# Designing a minibinder against a GntR family transcriptional regulator from Thermotogota

Target sequence: MWFGIDFHSSKPIYEQIKEKIKLLILSGKLREGDFVPSIRSLAENLEVNLNTVARAYRELVQEGVLEVKRGEGYIVSKVNMEKLQTQLEEKLRKVLEDCKKAGIPLERVLKLSKEVFGGDE

Starting binder: DDDYYYYLFDDEDADFYFYYLQKGIEDLFGLDDFDDDEYNEKFNEAFRSFLRVGPDEFKAKFQAAIDAGSTEAESYEAMRRVFLDILAAQ

Here is the predicted structure of the unmutated complex.
Amino acid sequence: MWFGIDFHSSKPIYEQIKEKIKLLILSGKLREGDFVPSIRSLAENLEVNLNTVARAYRELVQEGVLEVKRGEGYIVSKVNMEKLQTQLEEKLRKVLEDCKKAGIPLERVLKLSKEVFGGDE
Amino acid sequence: DDDYYYYLFDDEDADFYFYYLQKGIEDLFGLDDFDDDEYNEKFNEAFRSFLRVGPDEFKAKFQAAIDAGSTEAESYEAMRRVFLDILAAQ
């Protein structure tokens, strides 16, 4: 099992696949030159349509995250790690802006942050 | 049945050729704004347009075009021309 999919999320499955692969790269679990599973293998593992995985992979190639090679399949490209990290930080910024507008106290945000990062690795 | 196009190619090369097939269909039919289920339905509908020439003929023309290119861009343009020629013949 490479990762799980939330079939009840409003986020399309192909976007979830893209995000999960980017997180594996950011965390160092996937590195430049590593193979990702074939489209068929991942689709079978996640129980999703082949086209859904293929779409995610093709979009990751377009973004410079993966590349496809004849006879080898999809591999992790030489990735701009700063760009990937910035993308994730921008998502966090937008959520924090919404929290501020909703009146969630900074103390509550800090507590949640400590819960997510604390006690884990 | 609808996943037939992926199995059209040998397992070893399937991911490689499918990359071009999918990109070509997405670009030609505008499949960039659908959720997963609608995307899959639209993709399969578009792909069936090409099978009217027969799967063996489609495969041969498609692979020859991609293999003739020295770069990804050349392979893509040759493949796009094959798609347009097949659609125009129908």

All structures and binding effects here are computed predictions, with no experimental measurements behind them.

## Y6V and Y17K

The first mutant changes Y to V at position 6 and Y to K at position 17. Binder Y6, in helix 1, lies against target I39, R40 and L50, while Y17, in helix 2, hydrogen-bonds to target R70.

The pair is predicted to be harmful, so the starting design remains the current lead. V6 keeps only a backbone hydrogen bond to target R40, and K17 has no stable partner. Valine is probably too short to cover the patch, though either change could be responsible.

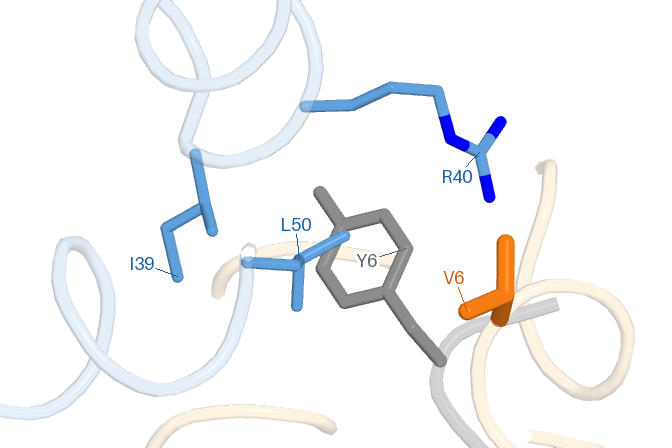
Y to V at position 6 near target I39, R40 and L50, with the old side chain gray, the new one orange and target residues blue. In every panel, a dashed line is a polar contact in that particular model; the text follows the consensus of the predictions, so the two can differ.

## D15F and Q22N

In helix 2, D becomes F at position 15 and Q becomes N at position 22. D15 nestles against target S38, I39 and Y74 and hydrogen-bonds to the I39 backbone. Q22 touches target A54 and bonds to the backbone of N51 and R55.

A large predicted loss follows, with no reliable placement of the binder. Phenylalanine cannot make the aspartate's side-chain hydrogen bond, and asparagine may fall short of glutamine's partners.

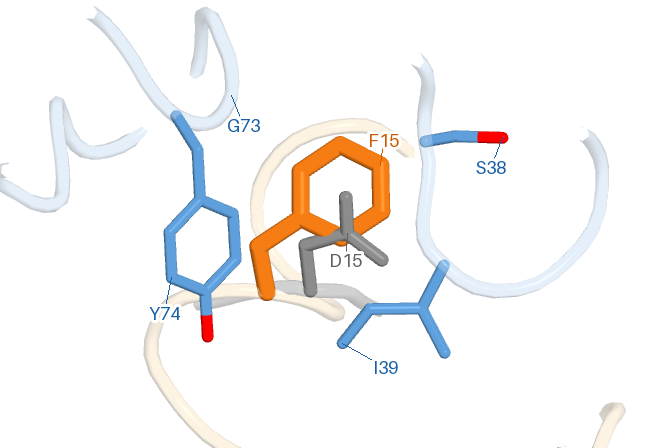
D to F at position 15, with target S38, I39, G73 and Y74.

## F34L and N44D

This mutant changes F to L at position 34, a loop residue whose backbone bonds to target R55, and N to D at position 44, which grazes target N51 from helix 3.

It comes out ahead in the prediction and becomes the current lead. L34 keeps the backbone bond and D44 makes no lasting contact, leaving the gain unexplained.

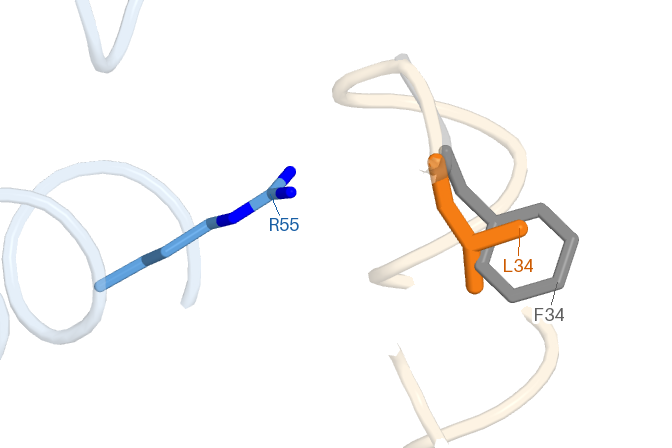
F to L at position 34, with target R55.

## K23E and L34K

Here K becomes E at position 23 and L becomes K at position 34. K23, in helix 2, sits near the like-charged target R58, and L34 bonds to target R55 through its backbone.

The changes are predicted to be harmless but are not kept. E23 rests against target R58, K34 forms a salt bridge with target E15, and binder D33 takes over the R55 bond. Better charge matching apparently adds little here.

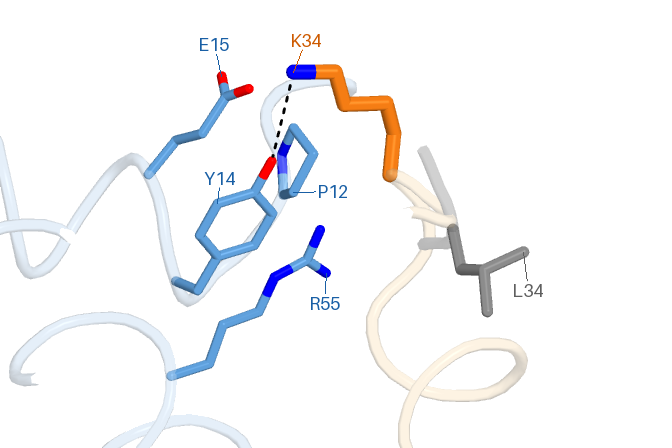
L to K at position 34, with target P12, Y14, E15 and R55.

## Q22L and E26D

The changes are Q to L at position 22 and E to D at position 26, both in helix 2. Q22 now touches target A54 and R58, and E26 forms a salt bridge with that arginine.

The prediction is essentially level, and the current lead stays. L22 lies against target A54 and R55, while D26 retains the bridge. Nonpolar contact may be enough at position 22.

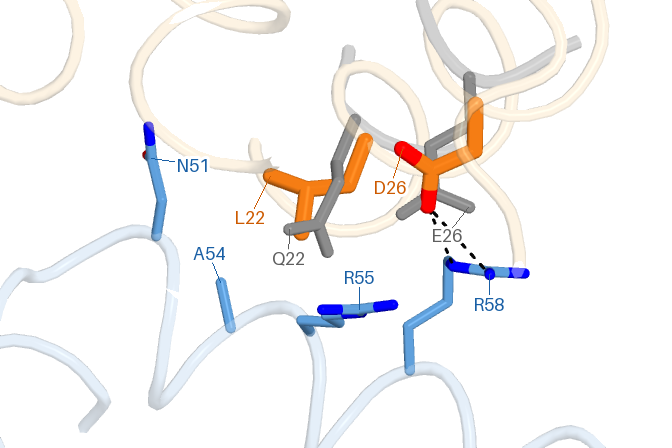
Q to L at position 22 and E to D at position 26, with target N51, A54, R55 and R58.

## K23R and E26L

Next come K to R at position 23 and E to L at position 26. Both old residues face target R58, K23 with a like charge and E26 through a salt bridge.

The result is a predicted gain, and both changes enter the current lead. R23 only brushes target R58, L26 leans on it, and binder Q22 gains a hydrogen bond to the backbone of target A54. The salt bridge seems dispensable, perhaps because arginine's hydrocarbon stem also accepts nonpolar neighbors.

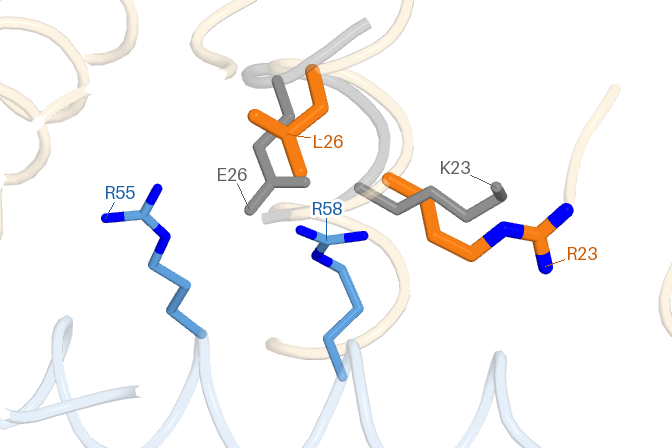
K to R at position 23 and E to L at position 26, with target R55 and R58.

## F16W and L31M

This mutant changes F to W at position 16 and L to M at position 31. F16, in helix 2, covers target V68, K69 and R70, while loop residue L31 skims target R55.

The pair is predicted to be harmless and is not adopted. Both new residues keep the same partners, suggesting room for a larger ring at position 16. Contacts gained elsewhere may offset those lost near the binder's N-terminus.

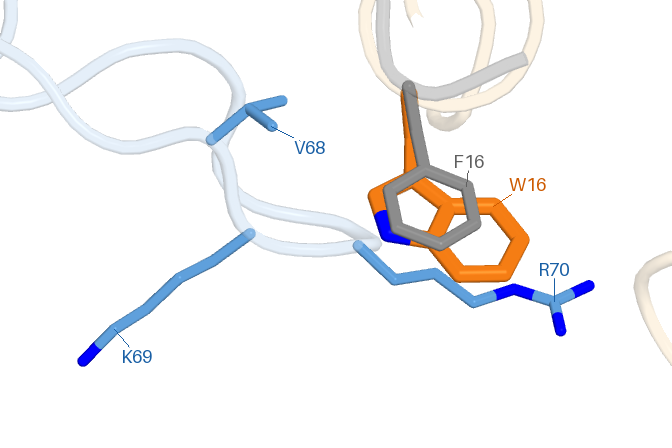
F to W at position 16, with target V68, K69 and R70.

## D2Y, Q22Y and D44Q

The changes are D to Y at position 2, Q to Y at position 22 and D to Q at position 44. Loop residue D2 grazes target N49, Q22 sits against target A54 and R58 with hydrogen bonds to the A54 and R55 backbone, and D44 has no regular partner.

The mutant comes out far behind in the prediction, without a dependable bound arrangement. A bulky ring so close to the target helix at position 22 is a plausible but unproven cause.

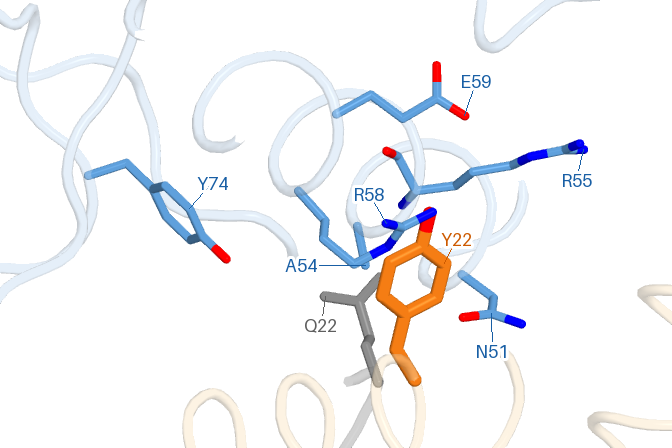
Q to Y at position 22, laid onto the earlier design's pose, with target N51, A54, R55, R58, E59 and Y74.

## L26A, L28I and D35G

Here L becomes A at position 26, L becomes I at position 28 and D becomes G at position 35. In helix 2, L26 leans on target R58 and L28 has no steady partner. Loop residue D35 just reaches target R55.

Together they are predicted to be helpful and give the new current lead. The new residues hardly touch the target, and binder Q22 loses its bonds to the target backbone. However, binder F18 now reaches target I39, R23 settles against target R58, and the D15 backbone bonds to target Y74. Helix 2 may be seating better, though no single change can be credited.

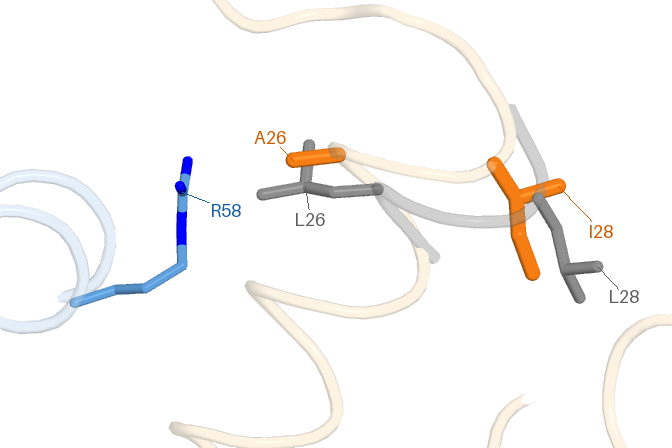
L to A at position 26 and L to I at position 28, with target R58.

## F18Y and D36N

This mutant changes F to Y at position 18 and D to N at position 36. F18, in helix 2, contacts target I39 and A54. D36, in helix 3, touches target P12 and I13 and hydrogen-bonds to the I13 and Y14 backbone.

It comes out behind in the prediction and is dropped. Y18 trades target A54 for L50, while N36 keeps the backbone bonds but trades target P12 for T52. Neutral asparagine may suit those backbone groups less well than aspartate.

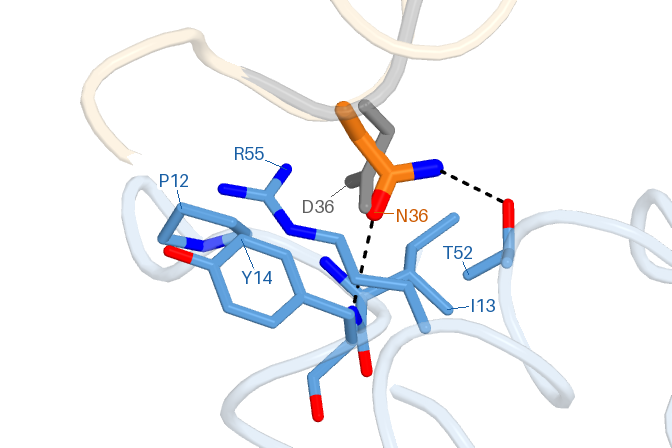
D to N at position 36, with target P12, I13, Y14, T52 and R55.

## F16Q, Y17D and F43H

The changes are F to Q at position 16, Y to D at position 17 and F to H at position 43. F16 covers target V68 through R70, Y17 bonds to target R70, and F43, in helix 3, rests on target N51.

The predicted loss is large. Q16 loses target K69 and D17 makes no stable contact, although H43 adds a hydrogen bond to target N51. The new bond probably cannot replace the lost aromatic surface.

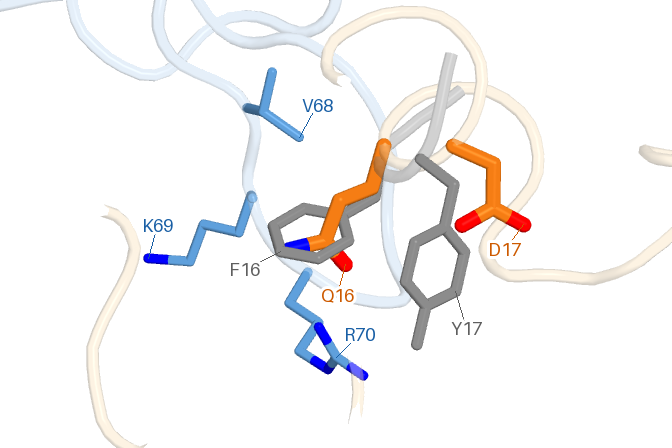
F to Q at position 16 and Y to D at position 17, with target V68, K69 and R70.

## F16Y and D32E

Now F becomes Y at position 16, over target V68 through R70, and D becomes E at position 32. Loop residue D32 makes a backbone bond to target R55 and a salt bridge with R58, near the like-charged target E59.

The prediction barely moves, and the current lead stands. Y16 preserves the ring's contacts while E32 disengages, suggesting that the D32 contacts contribute little.

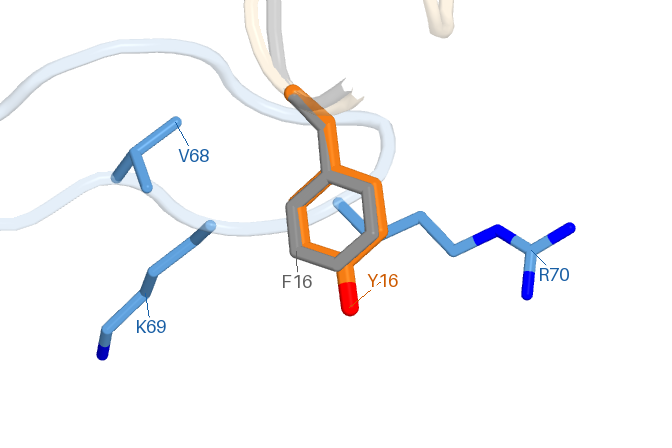
F to Y at position 16, with target V68, K69 and R70.

## F18D, R23E and Y39S

This mutant changes F to D at position 18, R to E at position 23 and Y to S at position 39. F18 contacts target I39 and A54, and R23 lies along target R58. Y39, in helix 3, touches target R55 and hydrogen-bonds to R58.

The set is predicted to be very harmful, and no trustworthy complex emerges. Since E23 was tolerated earlier, a charge on the nonpolar patch or the missing Y39 ring is the likelier cause.

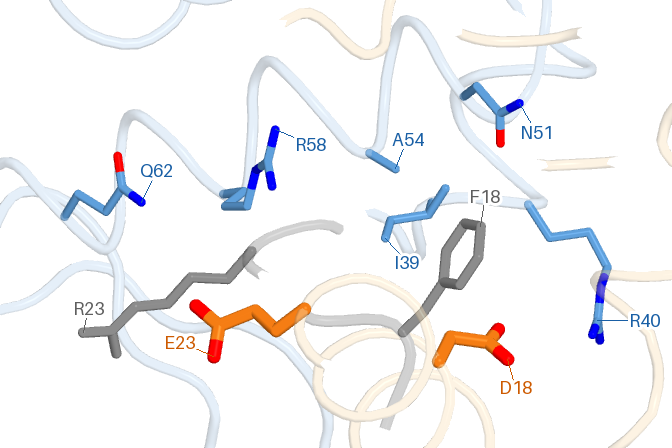
F to D at position 18 and R to E at position 23, with target I39, R40, N51, A54, R58 and Q62.

## D15E, F16R and A26R

The changes are D to E at position 15, F to R at position 16 and A to R at position 26. D15 binds at target S38, I39 and Y74, F16 covers target V68 through R70, and A26 grazes target R58.

This mutant falls far behind in the prediction. E15 keeps the aspartate's contacts, but R16 sits near target R70 and R26 near target R58. Binder Y17 and D32 lose their bonds to those arginines, consistent with charge repulsion.

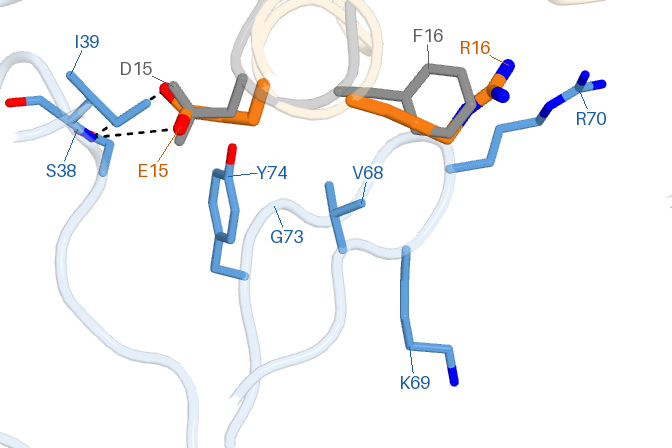
D to E at position 15 and F to R at position 16, with target S38, I39, V68, K69, R70, G73 and Y74.

## D2Y and D32E

Here D becomes Y at position 2, now without a steady partner, and D becomes E at position 32, which bonds to target R55 and R58.

There is no clear predicted gain or loss, and neither is kept. Y2 stays unengaged, and E32 retains the salt bridge but not the backbone bond. This makes Y2 an unlikely cause of the earlier loss alongside Y22.

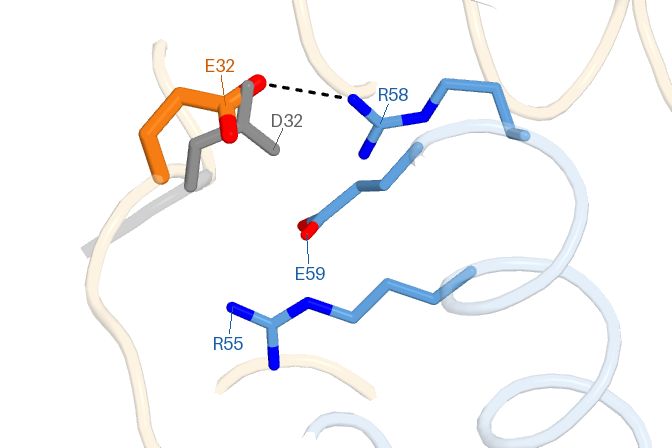
D to E at position 32, with target R55, R58 and E59.

## D32E and A46K

D to E at position 32, beside target R55 and R58, is paired with A to K at position 46, a helix 3 site with no regular target contact.

The pair is predicted to be harmless, leaving the current lead in place. Neither new residue holds a contact, so the salt bridge again appears optional.

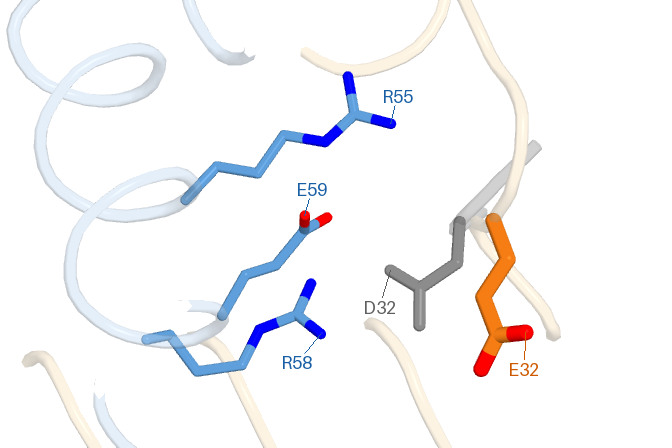
D to E at position 32, with target R55, R58 and E59.

## D3M, F18Y and D32Y

This mutant changes D to M at position 3, F to Y at position 18 and D to Y at position 32. Loop residue D3 touches target L50, F18 contacts target I39 and A54, and D32 bonds to target R55 and R58.

It comes out level in the prediction and is not carried forward. M3 keeps its partner, Y32 disengages, and Y18 keeps both partners while adding a hydrogen bond to target N51. Tolerance of Y18 here points tentatively to N36 as the cause of their earlier joint loss.

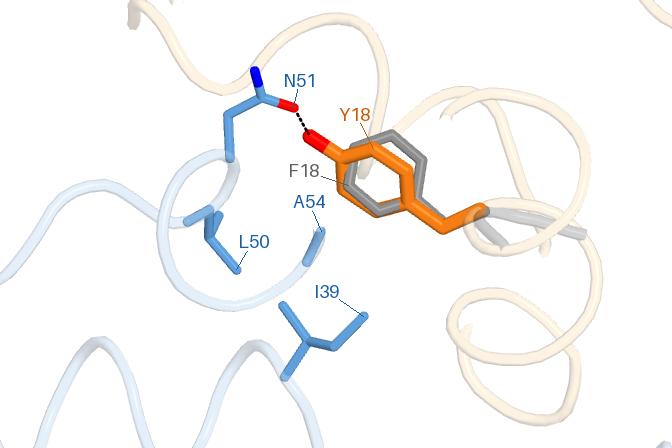
F to Y at position 18, with target I39, L50, N51 and A54.

## The final design and what the target favors

The best design carries R23, A26, I28, L34, G35 and D44. It comes out far ahead of the start in the prediction, with a confidently modelled interface.

Final binder: DDDYYYYLFDDEDADFYFYYLQRGIADIFGLDDLGDDEYNEKFDEAFRSFLRVGPDEFKAKFQAAIDAGSTEAESYEAMRRVFLDILAAQ

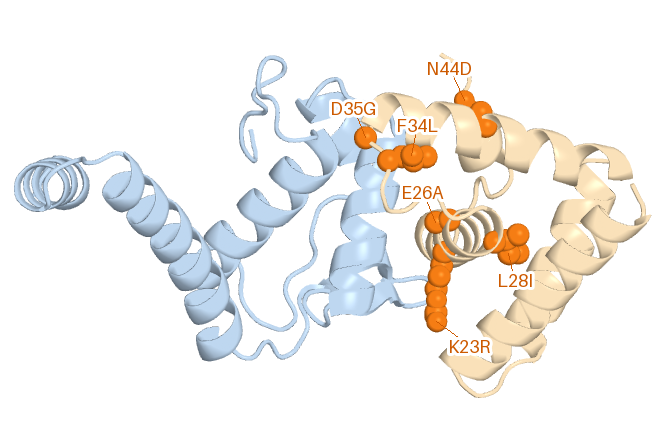
The final complex, with the target pale blue, the binder pale orange and side chains that differ from the start as orange spheres.

Because changes came in groups, preferences at single positions are inferences. The predictions favor an aromatic-rich binder face: F, Y or W at position 16 over target V68 through R70, and F or possibly Y at position 18 against target I39 and A54. They also favor retaining binder Y6 on target I39, R40 and L50, Y17 at target R70, Y39 at target R55 and R58, and F43 at target N51. Binder Y19 contacts target R58, V61 and V68 but is untested.

Aspartate is favored at binder positions 15 and 36, where it hydrogen-bonds to the target backbone. Position 22 accepts Q or L, and position 26 does well with a small neutral side chain. Salt bridges from positions 26 and 32 to target R58 appear optional.

The predictions argue against replacing interface rings with small or charged residues, placing a ring at position 15 or 22, or introducing arginine at positions 16 and 26, beside the target's own arginines.